The target is an acetyltransferase from Rheinheimera, or possibly one domain of it: MKNVVLLGAGGHAKVVLDALQLSGYRVNGVISPDLVAMKATHWRGLPVLGADDALNLLSQETDLLANGLGMLPAQTRRRQLFLDVKMAGFQFVQVLHPAAVISDSAKLGEGVQVFAGAVIQADAEVADNVIINTRAVVEHDTYVGAHSHLAPGAVVCGQVAIGCDVFVGAGATVIQGIRVGDGAVIGAGTAVVRDLRAHIWCRGSTGVCVDKSDTGQIGEQ

The starting binder is a 65-residue miniprotein: MKLNLPEGVTREDLLEAVEEAVEEYKAAGEMYFDFMLRDKILEKYPGVSEDSARIFVQFWAYLNQ

In silico complex, binder last:
């Protein structure tokens, strides 16, 4: 049985820890620069192993990592952590909540996280380091690119292609056959009914989409 | 990053396949995704494992953003 070490100690990390423990994994510690800075020795019953350099104390053969960083709109820190850790020779555990429903024909990448009530249907493919959050749905034959996040209750219909580093906001819907380019941000509750090009921000009703580069800062509306 | 490649297939072969596919998609004005590039590698070099093709495309995409 391999040991799991959790990276990060924020809100998402709590959800990851709960899912790991419900799945019977032994979580041996947490790596968190913030906890080290606070001089915390334990977090949620886990020993604090150190800051980022604590990876040097782990064994690539016996230790699996869990990515405790969430992914907010347009953020790439979760991706960077994943890639840095992979370059250091480690592997990420898949975190599959026991209350998720995952088709036997679905393909899940390394470090994929699927939380309670989520559904992944036939022949879907979910690439590395993706978050399929609470009650999110990935329908048949749909592709979700690496490092993307389907926030709680998001529904991605069949034969959709979601690029890398895409944020699909809570309760958003992407209809069948849509293609969503890398880095797109889909706001909470948005209904996406046409293809979205890379790095576009969509929110509210369909058709209100702006390029991130054109606005500099999408309003907090 | 090290890949397990079949005899006679190199990292340069994979790079060429990806770049050719990207140029074809761009010329056609088509959006492309990592799985499509992976599939192009697997079409051209059936002996390459799905994992190796996937990992190569991810690394290529990271370097080329």
């Amino acid at each position: 049985m391999k040991n799991v070490v959790l990276l990060g100690a924020g809100g998402h990390a709590k959800v990851v820890l709960d899912a790991l423990q419900l799945s019977g994994y032994r979580v041996n510690g947490v790596i968190s620069p913030d906890l080290v800075a606070m001089k915390a020795t334990h977090w949620r019953g886990l020993p604090v192993l150190g800051a980022d350099d604590a990876l040097n104390l782990l064994s690539q053969e016996t230790d699996l990592l869990a990515n405790g960083l969430g992914m907010l709109p347009a953020q790439t820190r979760r991706r960077q952590l994943f890639l840095d850790v992979k370059m250091a020779g480690f592997q990420f555990v898949q975190v599959l909540h026991p209350a998720a429903v995952i088709s036997d024909s679905a393909k899940l990448g390394e470090g994929v996280q699927v939380f309670a009530g989520a559904v992944i249907q036939a022949d879907a493919e979910v690439a590395d380091n993706v978050i399929i959050n609470t009650r999110a749905v990935v329908e048949h034959d749909t592709y979700v690119g690496a490092h993307s996040h389907l926030a709680p209750g998001a529904v991605v219909c069949g034969q959709v292609a979601i690029g890398c580093d895409v944020f699909v906001g809570a309760g958003a819907t992407v209809i069948q056959g849509i293609r969503v380019g890398d880095g797109a941000v889909i706001g909470a509750g948005t209904a996406v009914v046409r293809d979205l090009r890379a790095h576009i921000w969509c929110r509210g009703s369909t058709g209100v989409c702006v390029d991130k580069s054109d606005t500099g800062q999408i309003g907090e509306q | 990053m090290k890949l397990n490649l079949p005899e006679g297939v190199t990292r340069e072969d994979l790079l060429e396949a990806v770049e050719e596919a990207v140029e074809e998609y761009k010329a056609a004005g088509e959006m492309y995704f990592d799985f499509m590039l992976r599939d192009k590698i697997l079409e051209k070099y059936p002996g390459v494992s799905e994992d190796s093709a996937r990992i190569f495309v991810q690394f290529w995409a990271y370097l080329n953003q």

The site is mostly loops. On the target, Ala161, Ile162, Gly163 and Arg179 form a patch near Tyr143, while Lys107, Glu125 and Asp128 supply charges and a helix contributes Gln80 and Leu83. The binder meets this surface with its second and third helices and the loop leading into the second. All structures here are computed, and every effect on binding is judged from those models rather than measured.

We begin with F33L + E50H. The binder's Phe33, in that loop, lies against the target's Ala161, Ile162, Gly163, Arg179 and Val180, while Glu50 in helix 3 pairs with the target's Lys107 and sits near Glu125. The predicted effect is strongly negative, and the starting design remains the incumbent, the best so far. The mutant has no reliable placement on the target. Losing the flat ring or the salt bridge could each be responsible.

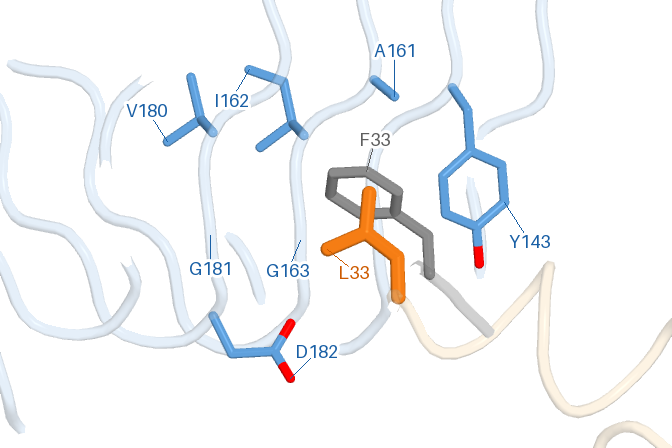
F33L near the target's Ala161, Ile162 and Gly163, with the old side chain gray, the new one orange and target residues blue. These views use one predicted model apiece and draw its polar contacts as dashes; the description keeps to bonds found in a majority of the models.

Next is F35N + I55L. The binder's Phe35, in helix 2, rests on the target's Tyr143, and Ile55 in helix 3 has no consistent partner. The calculation favors the pair, and this mutant becomes the incumbent. Asn35 still meets Tyr143, and Leu55 grazes the target's Lys86 and Asp128. Elsewhere, the binder's Asp34 reaches Cys164, Arg54 settles against Asp128, and Gln58 gains a hydrogen bond to His147. The helices may be seating more closely, though neither substitution can be credited alone.

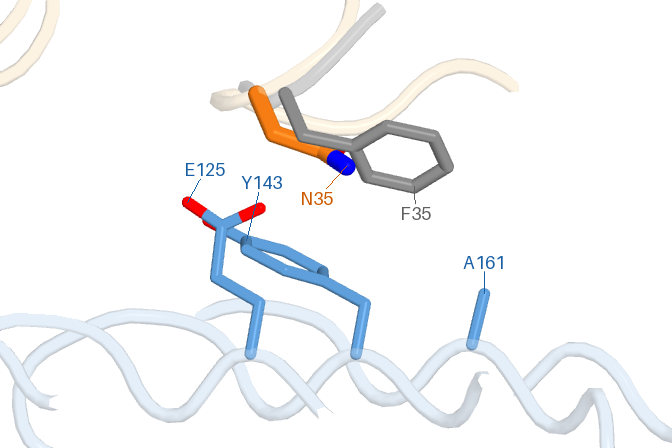
F35N with the target's Glu125, Tyr143 and Ala161.

D34H changes the helix 2 residue that now touches the target's Cys164. It is predicted to stabilize the complex and is carried forward. His34 keeps that contact, the binder's Tyr62 gains a hydrogen bond to Asp165, and Leu63 reaches Met87, although Phe33 leaves Val180 and Gln65 loses a hydrogen bond to Arg79. The target has Asp165 and Asp182 in this region, so removing a negative charge plausibly helps.

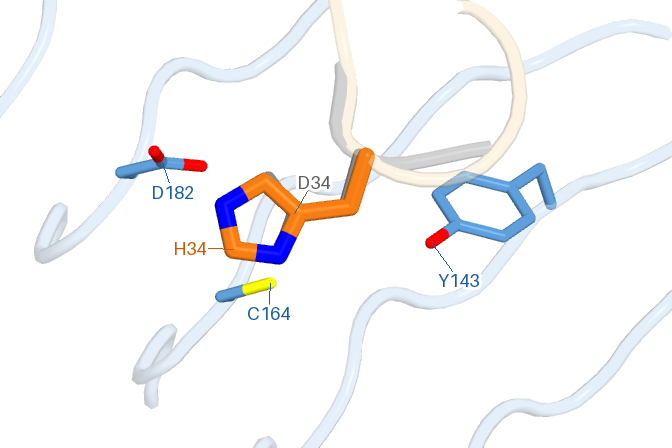
D34H with the target's Tyr143, Cys164 and Asp182.

A61H + L63A alters the end of helix 3, where the binder's Ala61 makes no lasting contact and Leu63 leans on the target's Met87. The predicted effect is positive, giving a new incumbent. His61 joins His34 against the target's Cys164, while Ala63 gives up Met87. The added packing is an appealing explanation, but the two changes are not tested separately.

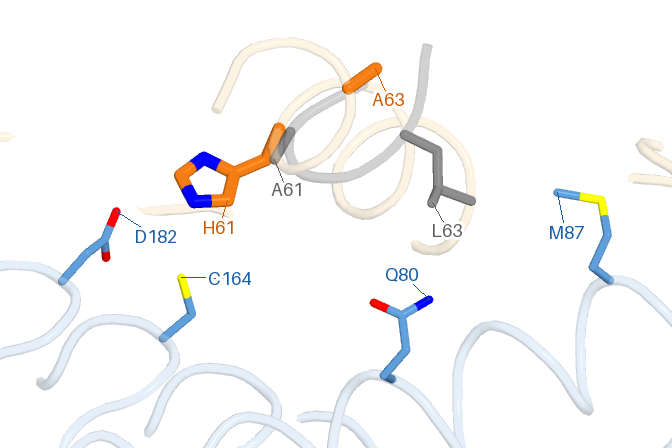
A61H and L63A with the target's Gln80, Met87, Cys164 and Asp182.

K2H + Q65E changes both ends of the binder, at loop residues with no regular hold on the target. The calculation is essentially indifferent, and the incumbent stays. Neither His2 nor Glu65 finds a partner, which probably explains why the altered charges matter so little.

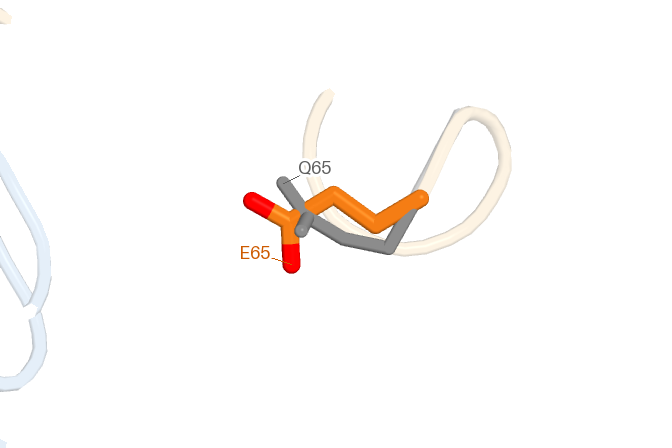
Q65E, with no target residue close enough to draw.

K2H is then tried alone, again replacing a lysine that stands clear of the target. The predicted effect is neutral, and the substitution is not kept. His2 also stays out of the interface, suggesting that neither half of the previous pair was masking the other.

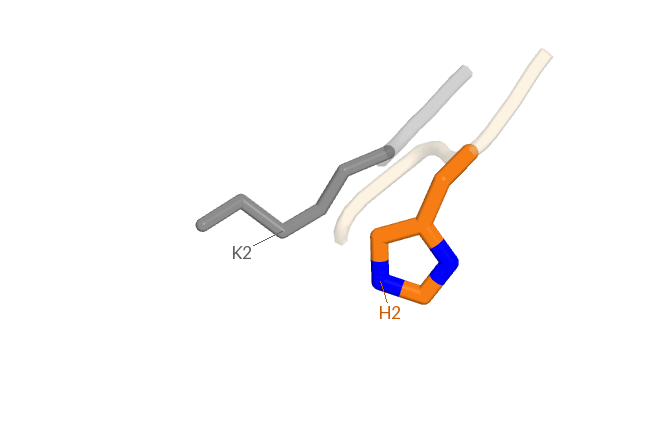
K2H, with no target residue within drawing range.

In H34I + Q58R, the binder's His34 starts out against the target's Cys164, and Gln58 in helix 3 hydrogen-bonds to Asp128 and His147. The mutant is strongly disfavored by the calculation and is dropped. No dependable binding arrangement emerges. Arginine is longer than glutamine and cannot accept a hydrogen bond through its side chain, so it may fit poorly, but the branched isoleucine could equally be at fault.

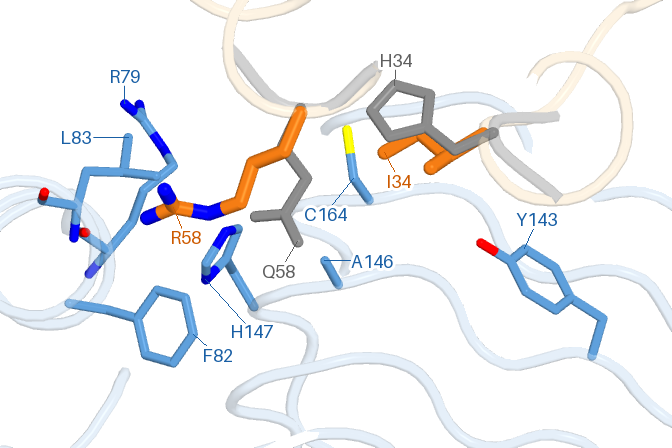
Q58R and H34I laid onto the incumbent's pose, with target residues including Tyr143, Ala146, His147 and Cys164.

F59Y + Q65E adds a hydroxyl to the binder's Phe59, which lies on Leu83 and Met87 of the target helix, and revisits the unengaged Gln65. Predicted binding is about the same, so the incumbent holds. Tyr59 preserves the packing and hydrogen-bonds to the backbone of both residues, and this time Glu65 forms a salt bridge with the target's Arg79. Such polar contacts may only repay the cost of displacing water.

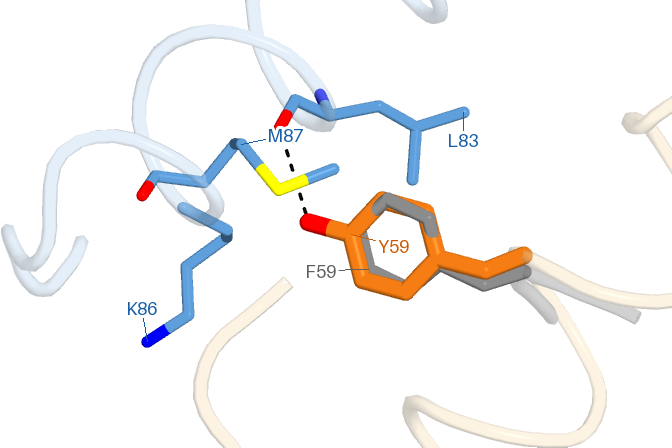
F59Y with the target's Leu83, Lys86 and Met87.

Y62V shrinks a helix 3 residue that touches the target's Arg79, Leu83, His147 and Asp165 and hydrogen-bonds to the last of these. The calculation shows no real preference, and tyrosine is retained. Val62 reaches only Arg79, and the binder's Arg54 no longer packs against Asp128, but Gln58 picks up Ala146 and His61 picks up Asp182. Those gains may offset the losses. A well-connected residue can evidently be replaceable.

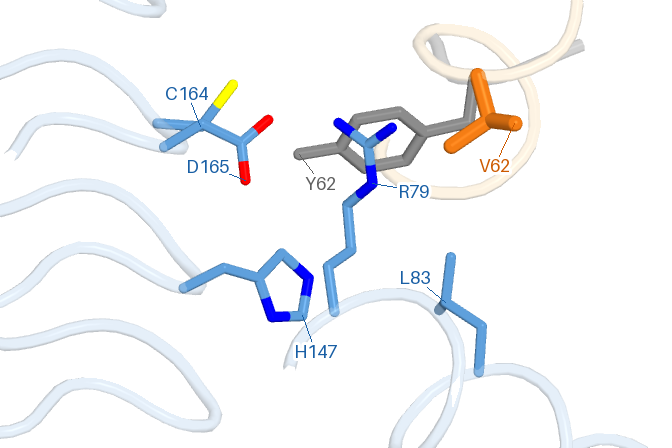
Y62V with the target's Arg79, Leu83, His147, Cys164 and Asp165.

K2H + R11I involves two binder residues away from the target, Lys2 in the opening loop and Arg11 in helix 1. It is predicted to destabilize the complex severely and is discarded. His2 just brushes the target's Met87 and Ile11 has no stable contact, so the interface offers no explanation. Since K2H alone is neutral, suspicion falls on R11I or the combination, perhaps acting through the binder's own fold.

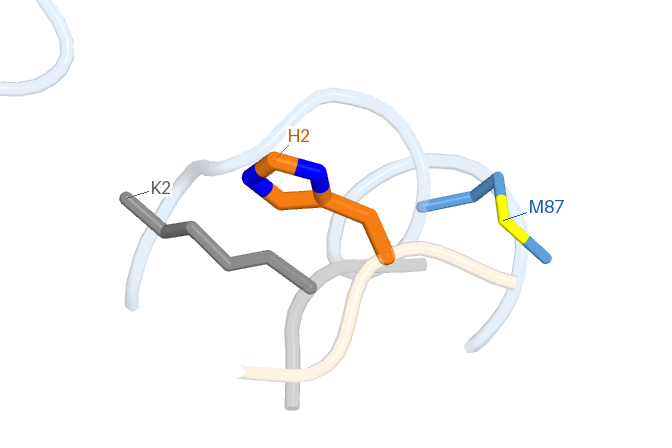
K2H with the target's Met87.

Next comes N35I + H61Y. In the incumbent, the binder's Asn35 both packs against and makes a backbone hydrogen bond to the target's Tyr143, while His61 touches Cys164. The predicted effect is negative, and neither substitution is adopted. Ile35 contacts Tyr143 and Glu125 but lacks the hydrogen bond. Tyr61 keeps Cys164 and adds a hydrogen bond to Asp182, and the binder's Arg38 is no longer close to the like-charged Lys107. Those apparent benefits may be outweighed by the lost bond and a greasy side chain beside Glu125.

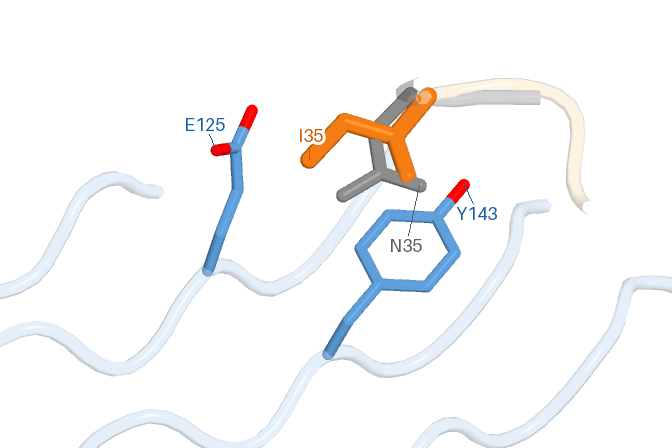
N35I with the target's Glu125 and Tyr143.

L55R + F59V changes the face of helix 3 where the binder's Leu55 rests on the target's Lys86 and Phe59 covers Leu83 and Met87. The calculation disfavors it, leaving the incumbent in place. Arg55 puts a positive charge beside Lys86, and Val59 falls short of the target. The binder's Met1 also loses Met87 and Asn35 loses its backbone hydrogen bond, though Phe33 regains Val180. Repulsion and lost hydrophobic packing are both plausible causes.

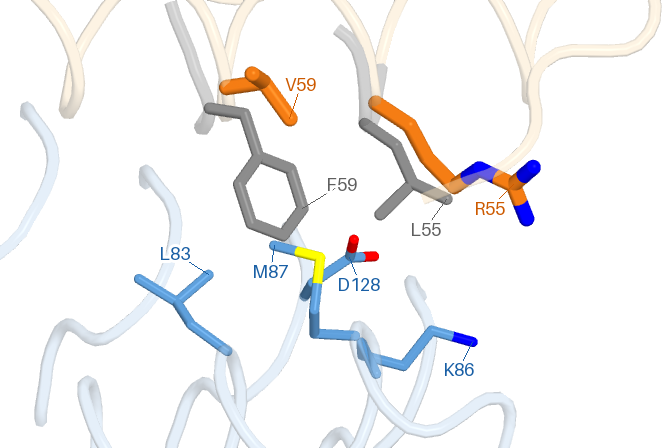
F59V and L55R with the target's Leu83, Lys86, Met87 and Asp128.

H34I + Y62E replaces the binder's histidine on Cys164 and its tyrosine among Arg79, Leu83, His147 and Asp165. The predicted effect is strongly negative, and the mutant is set aside. Ile34 still touches the target's Cys164, while Glu62 pairs with Arg79 and keeps Leu83 but loses the others. The binder's His61 gains a hydrogen bond to Asp182, and Asn35 loses its bond to Tyr143. Glutamate may be unwelcome near Asp165. Isoleucine at 34 is also suspect, having now appeared in two strongly disfavored mutants, though never alone.

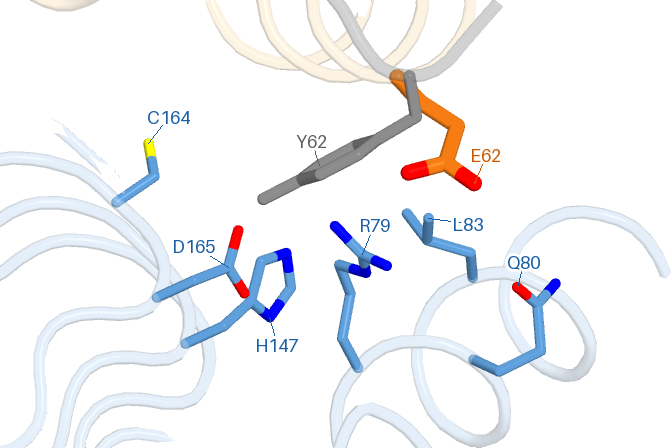
Y62E with target residues including Arg79, Leu83, His147 and Asp165.

M1L + H34N swaps the binder's Met1, which lies on the target's Met87, and again the histidine on Cys164. The predicted stability of the complex hardly moves, and the incumbent is unchanged. Leu1 only skims Met87, and Asn34 lightly touches Tyr143 and Cys164. The binder's His61 leaves Cys164 while Gln58 reaches Leu83. Position 34 apparently needs no ring, consistent with D34H having helped by removing a charge.

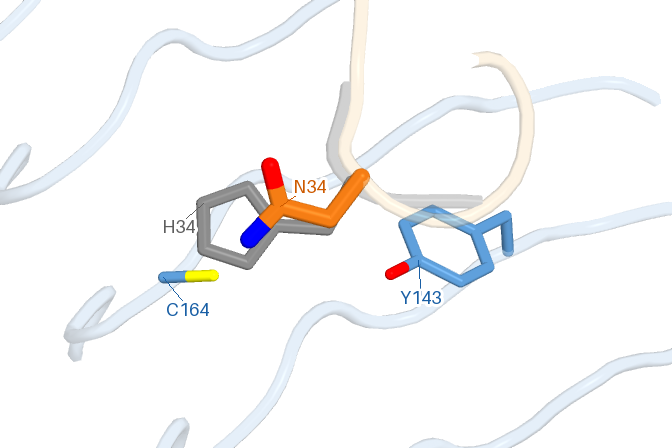
H34N with the target's Tyr143 and Cys164.

E20A + Y62V combines a change at the binder's Glu20, a helix 1 residue outside the interface, with removal of the tyrosine spanning Arg79, Leu83, His147 and Asp165. The calculation finds little difference, so neither is kept. Ala20 stays away from the target. Val62 again touches only Arg79, with the binder's Gln58 reaching Ala146 and His61 reaching Asp182, which supports the idea of compensation.

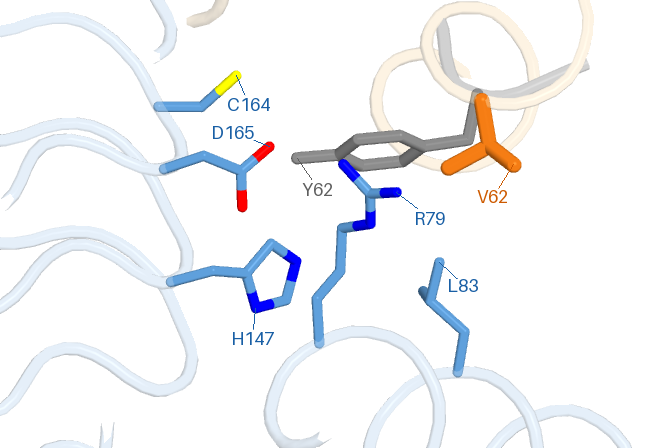
Y62V with the target's Arg79, Leu83, His147, Cys164 and Asp165.

F33A removes the binder's loop ring that lies across the target's Tyr143, Ala161, Ile162, Gly163 and Arg179. This is predicted to destabilize the complex greatly, and phenylalanine stays. Ala33 retains only Tyr143. With no other substitution involved, the ring looks like an anchor, probably because glycine and alanine leave a shallow surface that a broad, flat side chain can cover. This also fits the result for F33L + E50H.

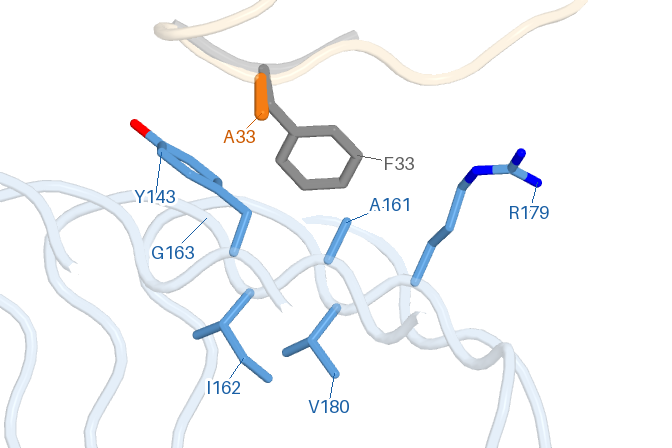
F33A with the target's Tyr143, Ala161, Ile162, Gly163, Arg179 and Val180.

The best design overall carries D34H + F35N + I55L + A61H + L63A. Its modelled interface is confident, and the calculation favors it far above the start. Its sequence is: MKLNLPEGVTREDLLEAVEEAVEEYKAAGEMYFHNMLRDKILEKYPGVSEDSARLFVQFWHYANQ

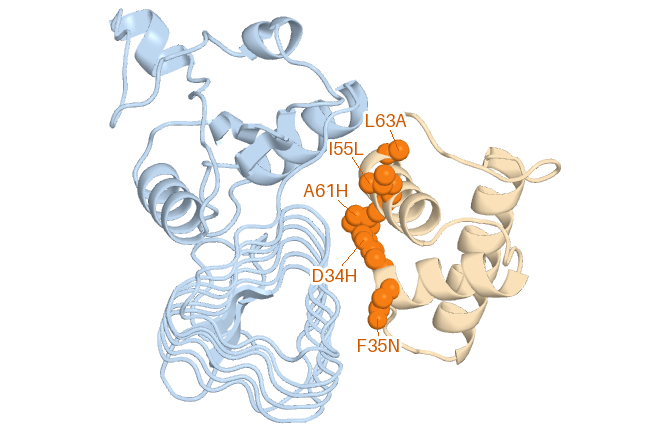
The final complex, with the target pale blue, the binder pale orange and the side chains that differ from the start as orange spheres.

Most clearly, the predictions favor a large aromatic side chain at binder position 33, covering the target's Ala161 to Gly163 and Arg179. Beside it they favor polar, uncharged residues: histidine or asparagine at 34 near Cys164, and asparagine at 35 against Tyr143. Along helix 3, the preferred combination has leucine at 55 by Lys86, glutamine at 58 bonding to Asp128 and His147, phenylalanine or tyrosine at 59 over Leu83 and Met87, and histidine at 61 by Cys164. Position 62 accepts tyrosine or valine. The binder's Arg38 and Arg54 form salt bridges with the target's Glu125 and Asp128, though neither is tested.

The calculations argue directly against alanine at 33 and prefer histidine to aspartate at 34. On the weaker evidence of paired substitutions, they also discourage isoleucine at 11, 34 or 35, arginine at 55 or 58, valine at 59 and glutamate at 62. Extra polar contacts from positions 59 and 65 bring no predicted gain.